# Mutating a helical minibinder against Rrp4

A loop proline, ringed by side chains from two binder helices, marks this site on the exosome complex component Rrp4. Every structure and binding effect described here comes from computation, not measurement.

Target sequence: MMVIVAEPKQVVAPGELLAEGDHVLGDNSFKVGTRIFSACIGIFEVDGTRVTVVPLKGGYFPRVGDLVGGRIVDVGLSGWTVDIRAPYEAMLPASETPGPRGPRRRDLSESFDVGDMVLSQVLAFDRTRDPLLTVKGPGLGKISNGRAVEISAAKIPRLIGRKGSMISMLKRETGCQITVGQNGVVMVWGKSPENERVAVEAIYMVEREAHTRGLTDRIREMIAKSNVVGEVARTQTA

Starting binder, 75 residues: MEEEKWEERKEEDLKLFEKLFEKWVKNVKELYEENPEFEESQFRRMLDSMDKFLEDIGLDELRERNRELRREYSR

Predicted structure:
Amino acid sequence: MMVIVAEPKQVVAPGELLAEGDHVLGDNSFKVGTRIFSACIGIFEVDGTRVTVVPLKGGYFPRVGDLVGGRIVDVGLSGWTVDIRAPYEAMLPASETPGPRGPRRRDLSESFDVGDMVLSQVLAFDRTRDPLLTVKGPGLGKISNGRAVEISAAKIPRLIGRKGSMISMLKRETGCQITVGQNGVVMVWGKSPENERVAVEAIYMVEREAHTRGLTDRIREMIAKSNVVGEVARTQTA
Amino acid sequence: MEEEKWEERKEEDLKLFEKLFEKWVKNVKELYEENPEFEESQFRRMLDSMDKFLEDIGLDELRERNRELRREYSR
């Protein structure tokens, strides 16, 4: 006798009872007696008689309306599969690209190809299907210049800082434009690769040292030692 | 404001993962009480996996609670 106990496509905690009976054990499941449990925090999936848990990694869980940076991982017949650093792969339909007709089937790789980074918005997600993305909107689409930096989504509030104080300092001191995706993808554009490199190093310092005192001063000192000129047209008002 | 949006999202994420942590604590109790063949080595692997996850998302308070859970069920 085989019974599915937990709800597929939902997040399960470690030790959660997934199923009973002679199911095939997939990744991150284990059996005690006739009971099958999750070995990790993750998304419960069932494929026929196989029970699997896909681990939550990176800490990003999609929500409708989120701004996310993603990497194209597959070009399909009617859209793209996008890695948005979530336990679900995201889908960007061709119909969600700008233009009166959208790209034709044969032109899809000309719009976005495997490896391209895109800034997108989560259009739909209800946990029964993969998240749906759009690049219709101002500032959305292929990221062609600058750098995409990936940090833990949990560290984004520290990167912003109270009243935006940290991110404002980073923009001013490095001279870079910075856009922050809710999934931890941070886009950086500077006047030179060196300005971008210094901003990226500062962003990584925030991730590594988020829980420490004196972080703002250490970052400011590192930027100063780099000899980067923080000259964005508007940042010299101090 | 943008900072208010990020703070609200952090609260929602913490609420979700705190709820899942409480489920994890309950699951450990039930595993040991109702599943006599459940092995401590599997428990230790699950603890390590949970610690790694909590570290990655920056929930230090829950990491400390996870260490307390290890002590509670370890010999």
């Amino acid at each position: 006798m085989m019974v599915i106990v937990a709800e597929p496509k939902q997040v399960v905690a470690p030790g959660e009872l997934l199923a009973e009976g002679d199911h095939v054990l997939g990744d991150n499941s284990f059996k005690v007696g006739t009971r099958i449990f999750s070995a990790c925090i993750g998304i419960f999936e069932v494929d026929g008689t196989r029970v699997t848990v896909v681990p939550l990694k990176g800490g990003y869980f999609p929500r409708v309306g989120d701004l996310v940076g993603g990497r194209i991982v597959d070009v399909g017949l009617s859209g793209w599969t996008v890695d948005i650093r979530a336990p679900y792969e995201a889908m960007l339909p061709a119909s969600e690209t700008p233009g009166p007709r959208g790209p034709r089937r044969r032109d899809l790789s000309e719009s976005f190809d495997v490896g391209d980074m895109v800034l997108s918005q989560v259009l739909a997600f209800d946990r029964t299907r993969d998240p749906l993305l759009t690049v219709k909107g101002p500032g959305l689409g292929k990221i062609s210049n600058g750098r995409a930096v990936e940090i833990s989504a949990a560290k984004i509030p520290r990167l912003i800082g109270r009243k935006g104080s940290m991110i404002s300092m980073l923009k001013r001191e490095t001279g870079c434009q910075i856009t922050v995706g809710q999934n931890g993808v941070v886009m950086v554009w500077g006047k030179s690769p060196e300005n971008e490199r210094v901003a990226v190093e500062a962003i990584y310092m925030v991730e590594r040292e988020a829980h420490t005192r004196g972080l703002t001063d250490r970052i400011r000192e590192m930027i100063a030692k780099s000899n980067v000129v923080g000259e964005v047209a508007r940042t010299q008002t101090a | 404001m943008e900072e208010e949006k990020w703070e609200e999202r952090k609260e929602e994420d913490l609420k979700l993962f705190e709820k899942l942590f409480e489920k994890w604590v309950k699951n450990v109790k039930e595993l040991y009480e109702e599943n006599p063949e459940f092995e401590e080595s599997q428990f230790r692997r699950m603890l390590d996996s949970m610690d790694k996850f909590l570290e990655d998302i920056g929930l230090d308070e829950l990491r400390e609670r996870n260490r307390e859970l290890r002590r509670e069920y370890s010999r």

That proline is target P14, and the binder surrounds it with W24 and N27 from helix 1 and M46 and M50 from helix 2. Earlier in helix 1, binder W6 lies against target I156, I160 and Q182, while binder R9, E12 and D13 face target R63 and D66. The starting design is the first running best.

## M50Q

M50Q, in helix 2, is predicted to be tolerated. Methionine touches target P14 and I41, whereas glutamine reaches only P14. The I41 contact appears dispensable, but the polar side chain offers no advantage and is not kept.

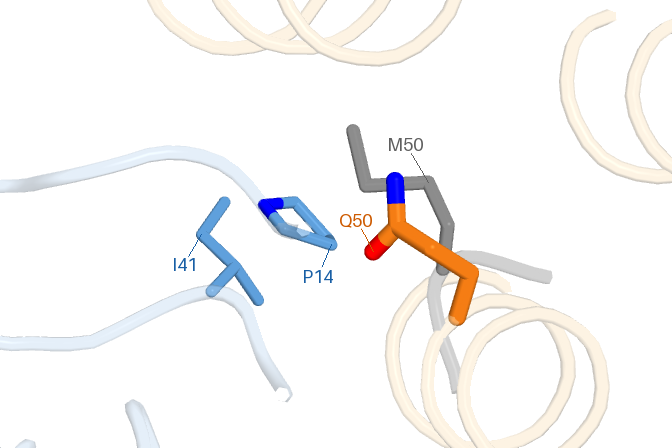
M50Q beside target P14 and I41, with the old side chain gray, the new one orange and target residues blue. Each close-up shows one of several predicted models, with close polar atoms joined by dashes; the description keeps to bonds found in a majority of the models.

## Q42Y

With Q42Y, also in helix 2, predicted affinity is about unchanged. Both side chains rest on target F30, so pairing that ring with another seems to add little by itself. The starting design stays.

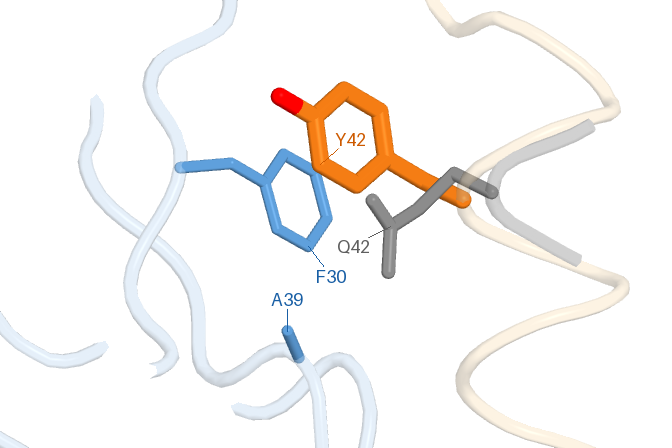
Q42Y with target F30 and A39.

## K10F, E37S and Q42Y

Together, K10F, E37S and Q42Y are predicted to be advantageous. In helix 1, lysine only grazes target P157, while phenylalanine settles onto target A153 and A154. Loop residue S37 has no lasting contact, and Y42 stays on target F30. Binder L16 and F17 also gain target F61.

Covering small nonpolar residues with a ring is a plausible source of the gain, though K10F is not tested alone. This variant becomes the running best.

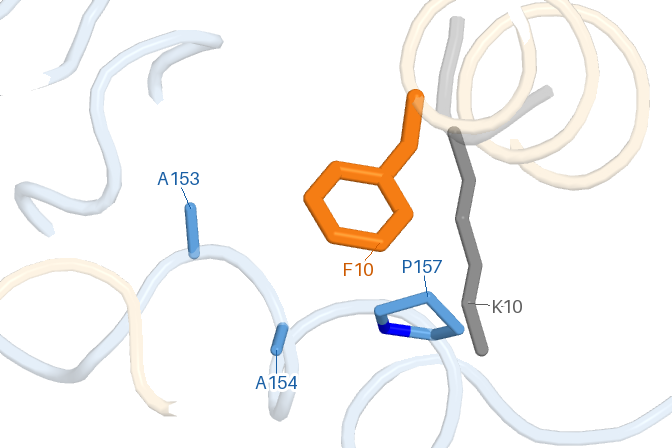
K10F with target A153, A154 and P157.

## F53Q

F53Q, in helix 2, is expected to hurt. Phenylalanine packs against target I41 and L56. Glutamine hydrogen-bonds to their backbones but packs only against I41, and binder I57 loses its backbone bonds to target A153 and A154. The new polar contacts apparently cannot replace the ring, so F53 stays.

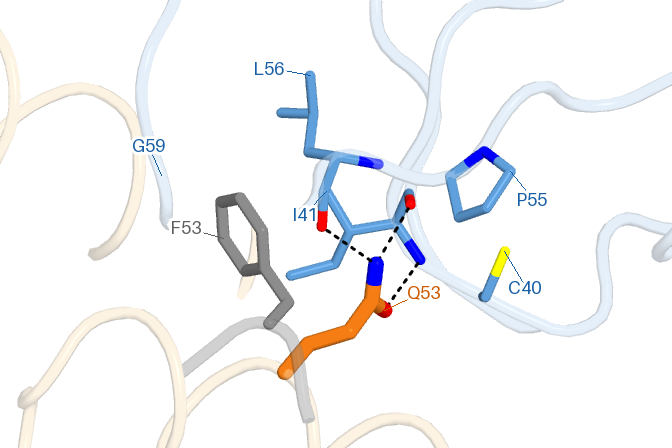
F53Q among target C40, I41, P55, L56 and G59.

## E7F, R9Q and R45K

Combining E7F, R9Q and R45K leaves predicted binding much as it was. In helix 1, F7 covers target P157 and I160, where glutamate barely reached the proline. Q9 trades arginine's salt bridge with target D66 for a hydrogen bond. In helix 2, K45 retains the bond to target N28 and touches target A39. Gains and losses may cancel, and none of these mutations is adopted here.

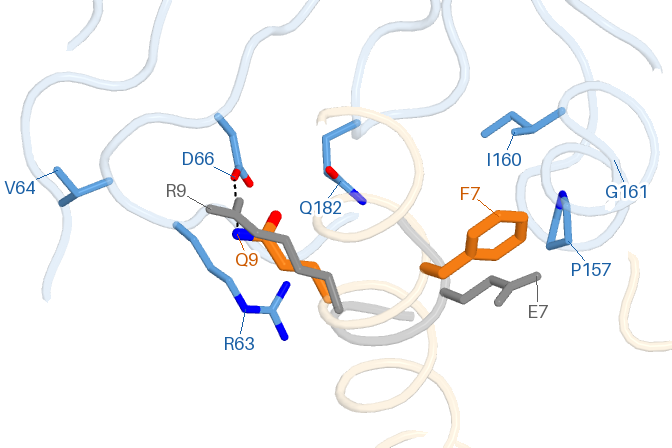
R9Q and E7F near target R63, D66, P157, I160 and Q182.

## E7F

Predicted affinity rises with E7F alone. The ring again lies on target P157 and I160, a nonpolar surface better suited to it than to a carboxylate. Binder W6 gains hydrogen bonds to the target's G181 backbone and Q182. The comparison suggests that R9Q, R45K or both offset this benefit in the previous variant. E7F joins the running best.

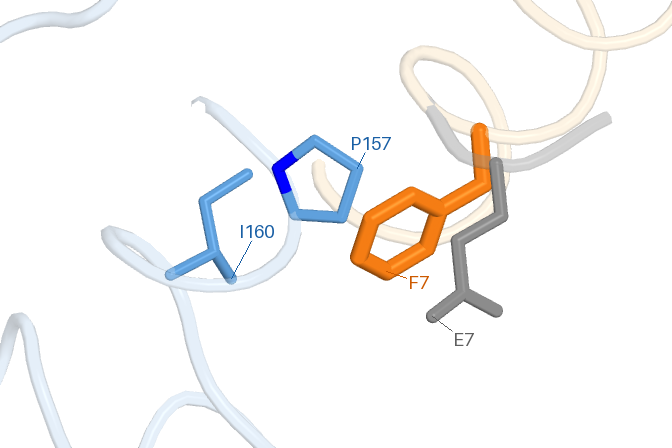
E7F with target P157 and I160.

## F53M

F53M gives weaker predicted binding and is dropped. Methionine preserves the packing on target I41 and L56 but loses target G59. Since glutamine also falls short here, the position probably needs the breadth and rigidity of a ring as well as nonpolar character.

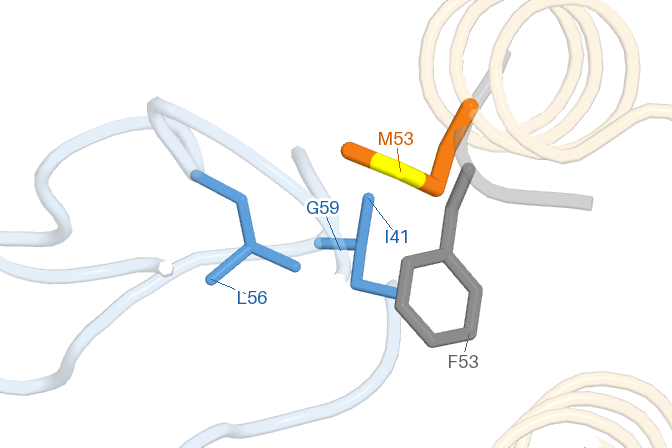
F53M with target I41, L56 and G59.

## F38Y, R45F and I57F

The set F38Y, R45F and I57F is predicted to be damaging. Loop residue 38 loses its hold on target F30 and V32, and F45 cannot make arginine's hydrogen bond to target N28. In helix 2, F57 adds packing on target L56 and Y60 but gives up the backbone bonds to target A153 and A154. Any of these losses could matter, and the running best stands.

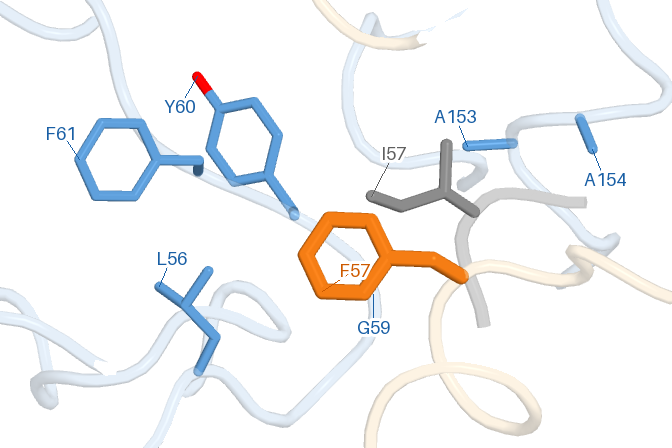
I57F near target L56, G59, Y60, F61, A153 and A154.

## M46Y

Predicted affinity falls sharply with M46Y, in helix 2. Tyrosine touches the same target residues as methionine: P14, F30 and A39. Nearby, however, binder E34, N35 and Y42 lose their respective contacts with target R35, V32 and F30. A stiff, bulky ring may pry apart a region that flexible methionine fits. M46 is retained.

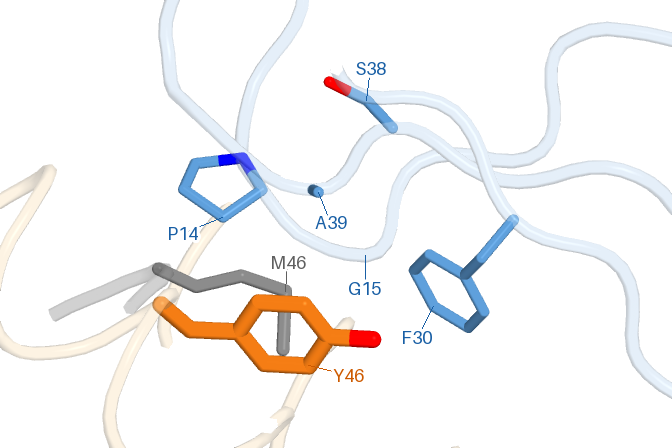
M46Y among target P14, G15, F30, S38 and A39.

## E30K

E30K, in helix 1, is expected to weaken binding and is not kept. Neither side chain has a steady target contact, so direct interactions do not explain the result. Binder W6, F38 and I57 each lose some packing, which may reflect an indirect effect of the charge reversal.

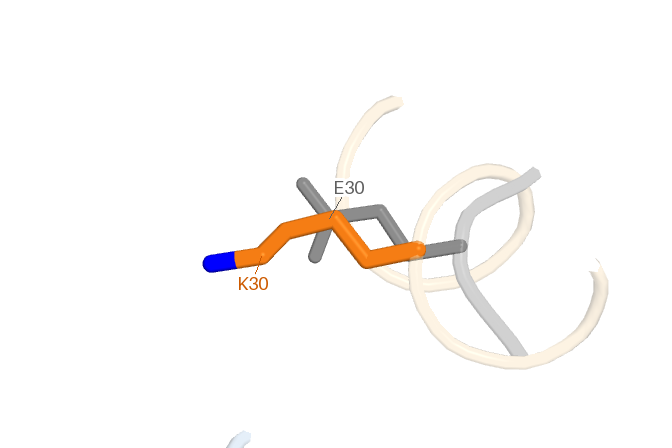
E30K, with no target residue close enough to draw.

## W24A, F38I and E39I

Predicted binding is weaker with W24A, F38I and E39I. In helix 1, A24 still touches target P14, though with a far smaller side chain. In the loop, I38 keeps target V32 but loses target F30, which I39 now contacts. Losing aromatic bulk is a likely cost, but the mutations cannot be separated, and all are discarded.

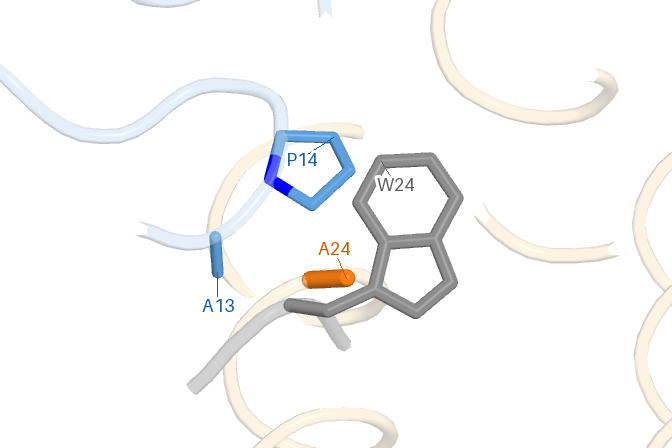
W24A beside target A13 and P14.

## W6Y, F7E and I57Y

W6Y, F7E and I57Y are jointly expected to hurt. Y6 loses target I156 and P157, picks up I160, and bonds to the target backbone at V180 instead of G181. E7 leaves the target's P157 and I160 surface, undoing an earlier predicted gain. Y57 bonds to the backbone of target G58 and G59, replacing the links to A153 and A154. The reversal at position 7 probably contributes, and the running best is unchanged.

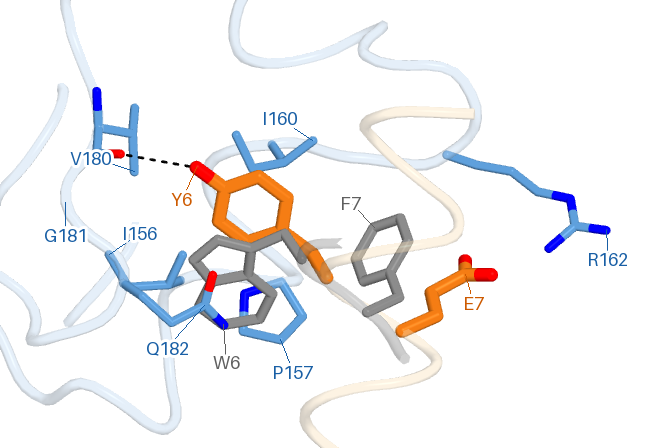
W6Y and F7E near target I156, P157, I160, V180, G181 and Q182.

## Y42E, R45E and I57V

Predicted affinity drops with Y42E, R45E and I57V, all in helix 2. E42 still touches target F30, but E45 loses target N28 and A39. The shorter V57 only skims the target and lacks isoleucine's backbone bonds. This looser contact may account for the drop, and the variant is set aside.

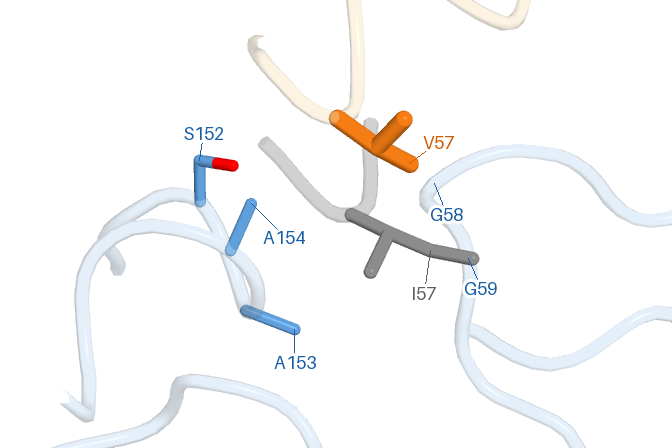
I57V near target G58, G59, S152, A153 and A154.

## W6F, R45E and I57V

W6F with the same R45E and I57V is predicted to be tolerated. F6 packs on target I156, I160 and Q182 without tryptophan's hydrogen bonds. E45 scarcely reaches the target, while V57 now holds target G59 and the backbone bond to A154.

The contrast casts suspicion on Y42E in the previous variant, perhaps because it puts a charge against a ring, though W6F could instead be compensating here. The running best stays.

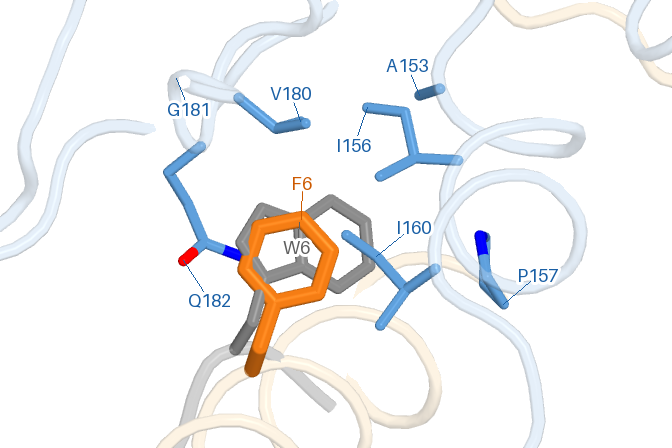
W6F among target I156, P157, I160, V180, G181 and Q182.

## W6T, N27S and L59Q

The combination of W6T, N27S and L59Q is predicted to be damaging. T6 touches only target I160, giving up tryptophan's broad packing and hydrogen bonds. S27 shifts its hydrogen bond from the target's P14 backbone to G15, and loop residue Q59 loses leucine's faint contact with target A154. The small residue at position 6 is a plausible cause, though not an isolated one. None is carried forward.

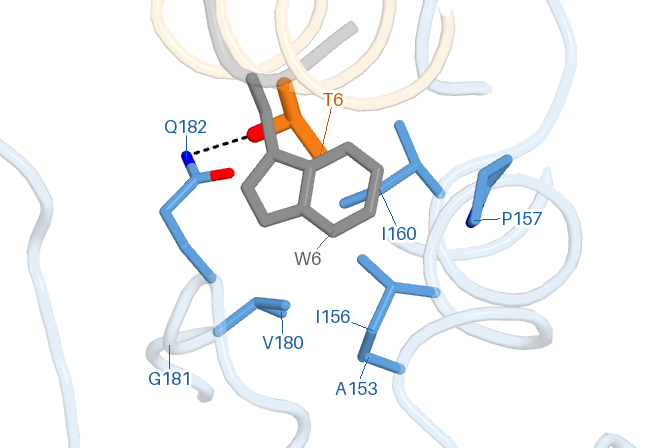
W6T among target I156, P157, I160, V180, G181 and Q182.

## R9E, E12D and D60W

R9E, E12D and D60W lower predicted affinity. In helix 1, positions 9 and 12 lose steady contact, including their respective salt bridges to target D66 and R63. E9 may be repelled by D66, and D12 may be too short. In helix 3, W60 exchanges a salt bridge with target K155 for packing on target H211. The lost charge pairs offer a likely explanation, and the variant is not kept.

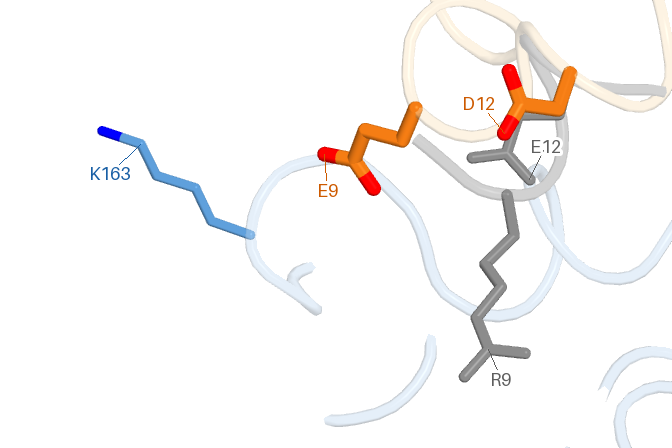
R9E and E12D with target K163, the old binder laid onto the new pose.

## What Rrp4 favors

The best design carries E7F, K10F, E37S and Q42Y. Its predicted binding is stronger than that of the starting design, and its interface is modelled with confidence.

Final sequence: MEEEKWFERFEEDLKLFEKLFEKWVKNVKELYEENPSFEESYFRRMLDSMDKFLEDIGLDELRERNRELRREYSR

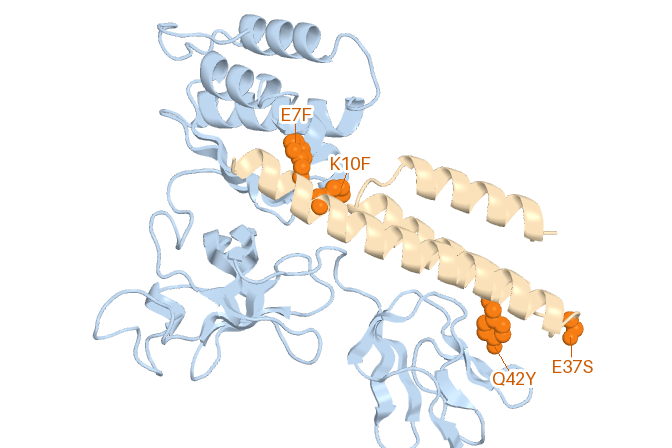
The final complex, with the target pale blue, the binder pale orange and side chains that differ from the start as orange spheres.

The predictions favor aromatic side chains at binder positions 6, 7 and 10, covering the target's nonpolar surface from A153 to I160. F7 is the only individually demonstrated gain in predicted affinity. In helix 2, they favor flexible M46 among target P14, F30 and A39, and the ring of F53 across target I41, L56 and G59. Position 50 accepts glutamine, and position 42 glutamine or tyrosine.

Combined mutations give less certain support for keeping W24 on target P14, F38 on target F30 and V32, and a branched aliphatic residue at 57 with backbone bonds near target A154. The same caution applies to the charge pairs: binder R9 with target D66, E12 with target R63, and D60 with target K155.

Above all, the predictions argue against tyrosine at binder position 46. They also disfavor glutamine or methionine at 53, lysine at 30 and, more tentatively, a small polar residue at 6.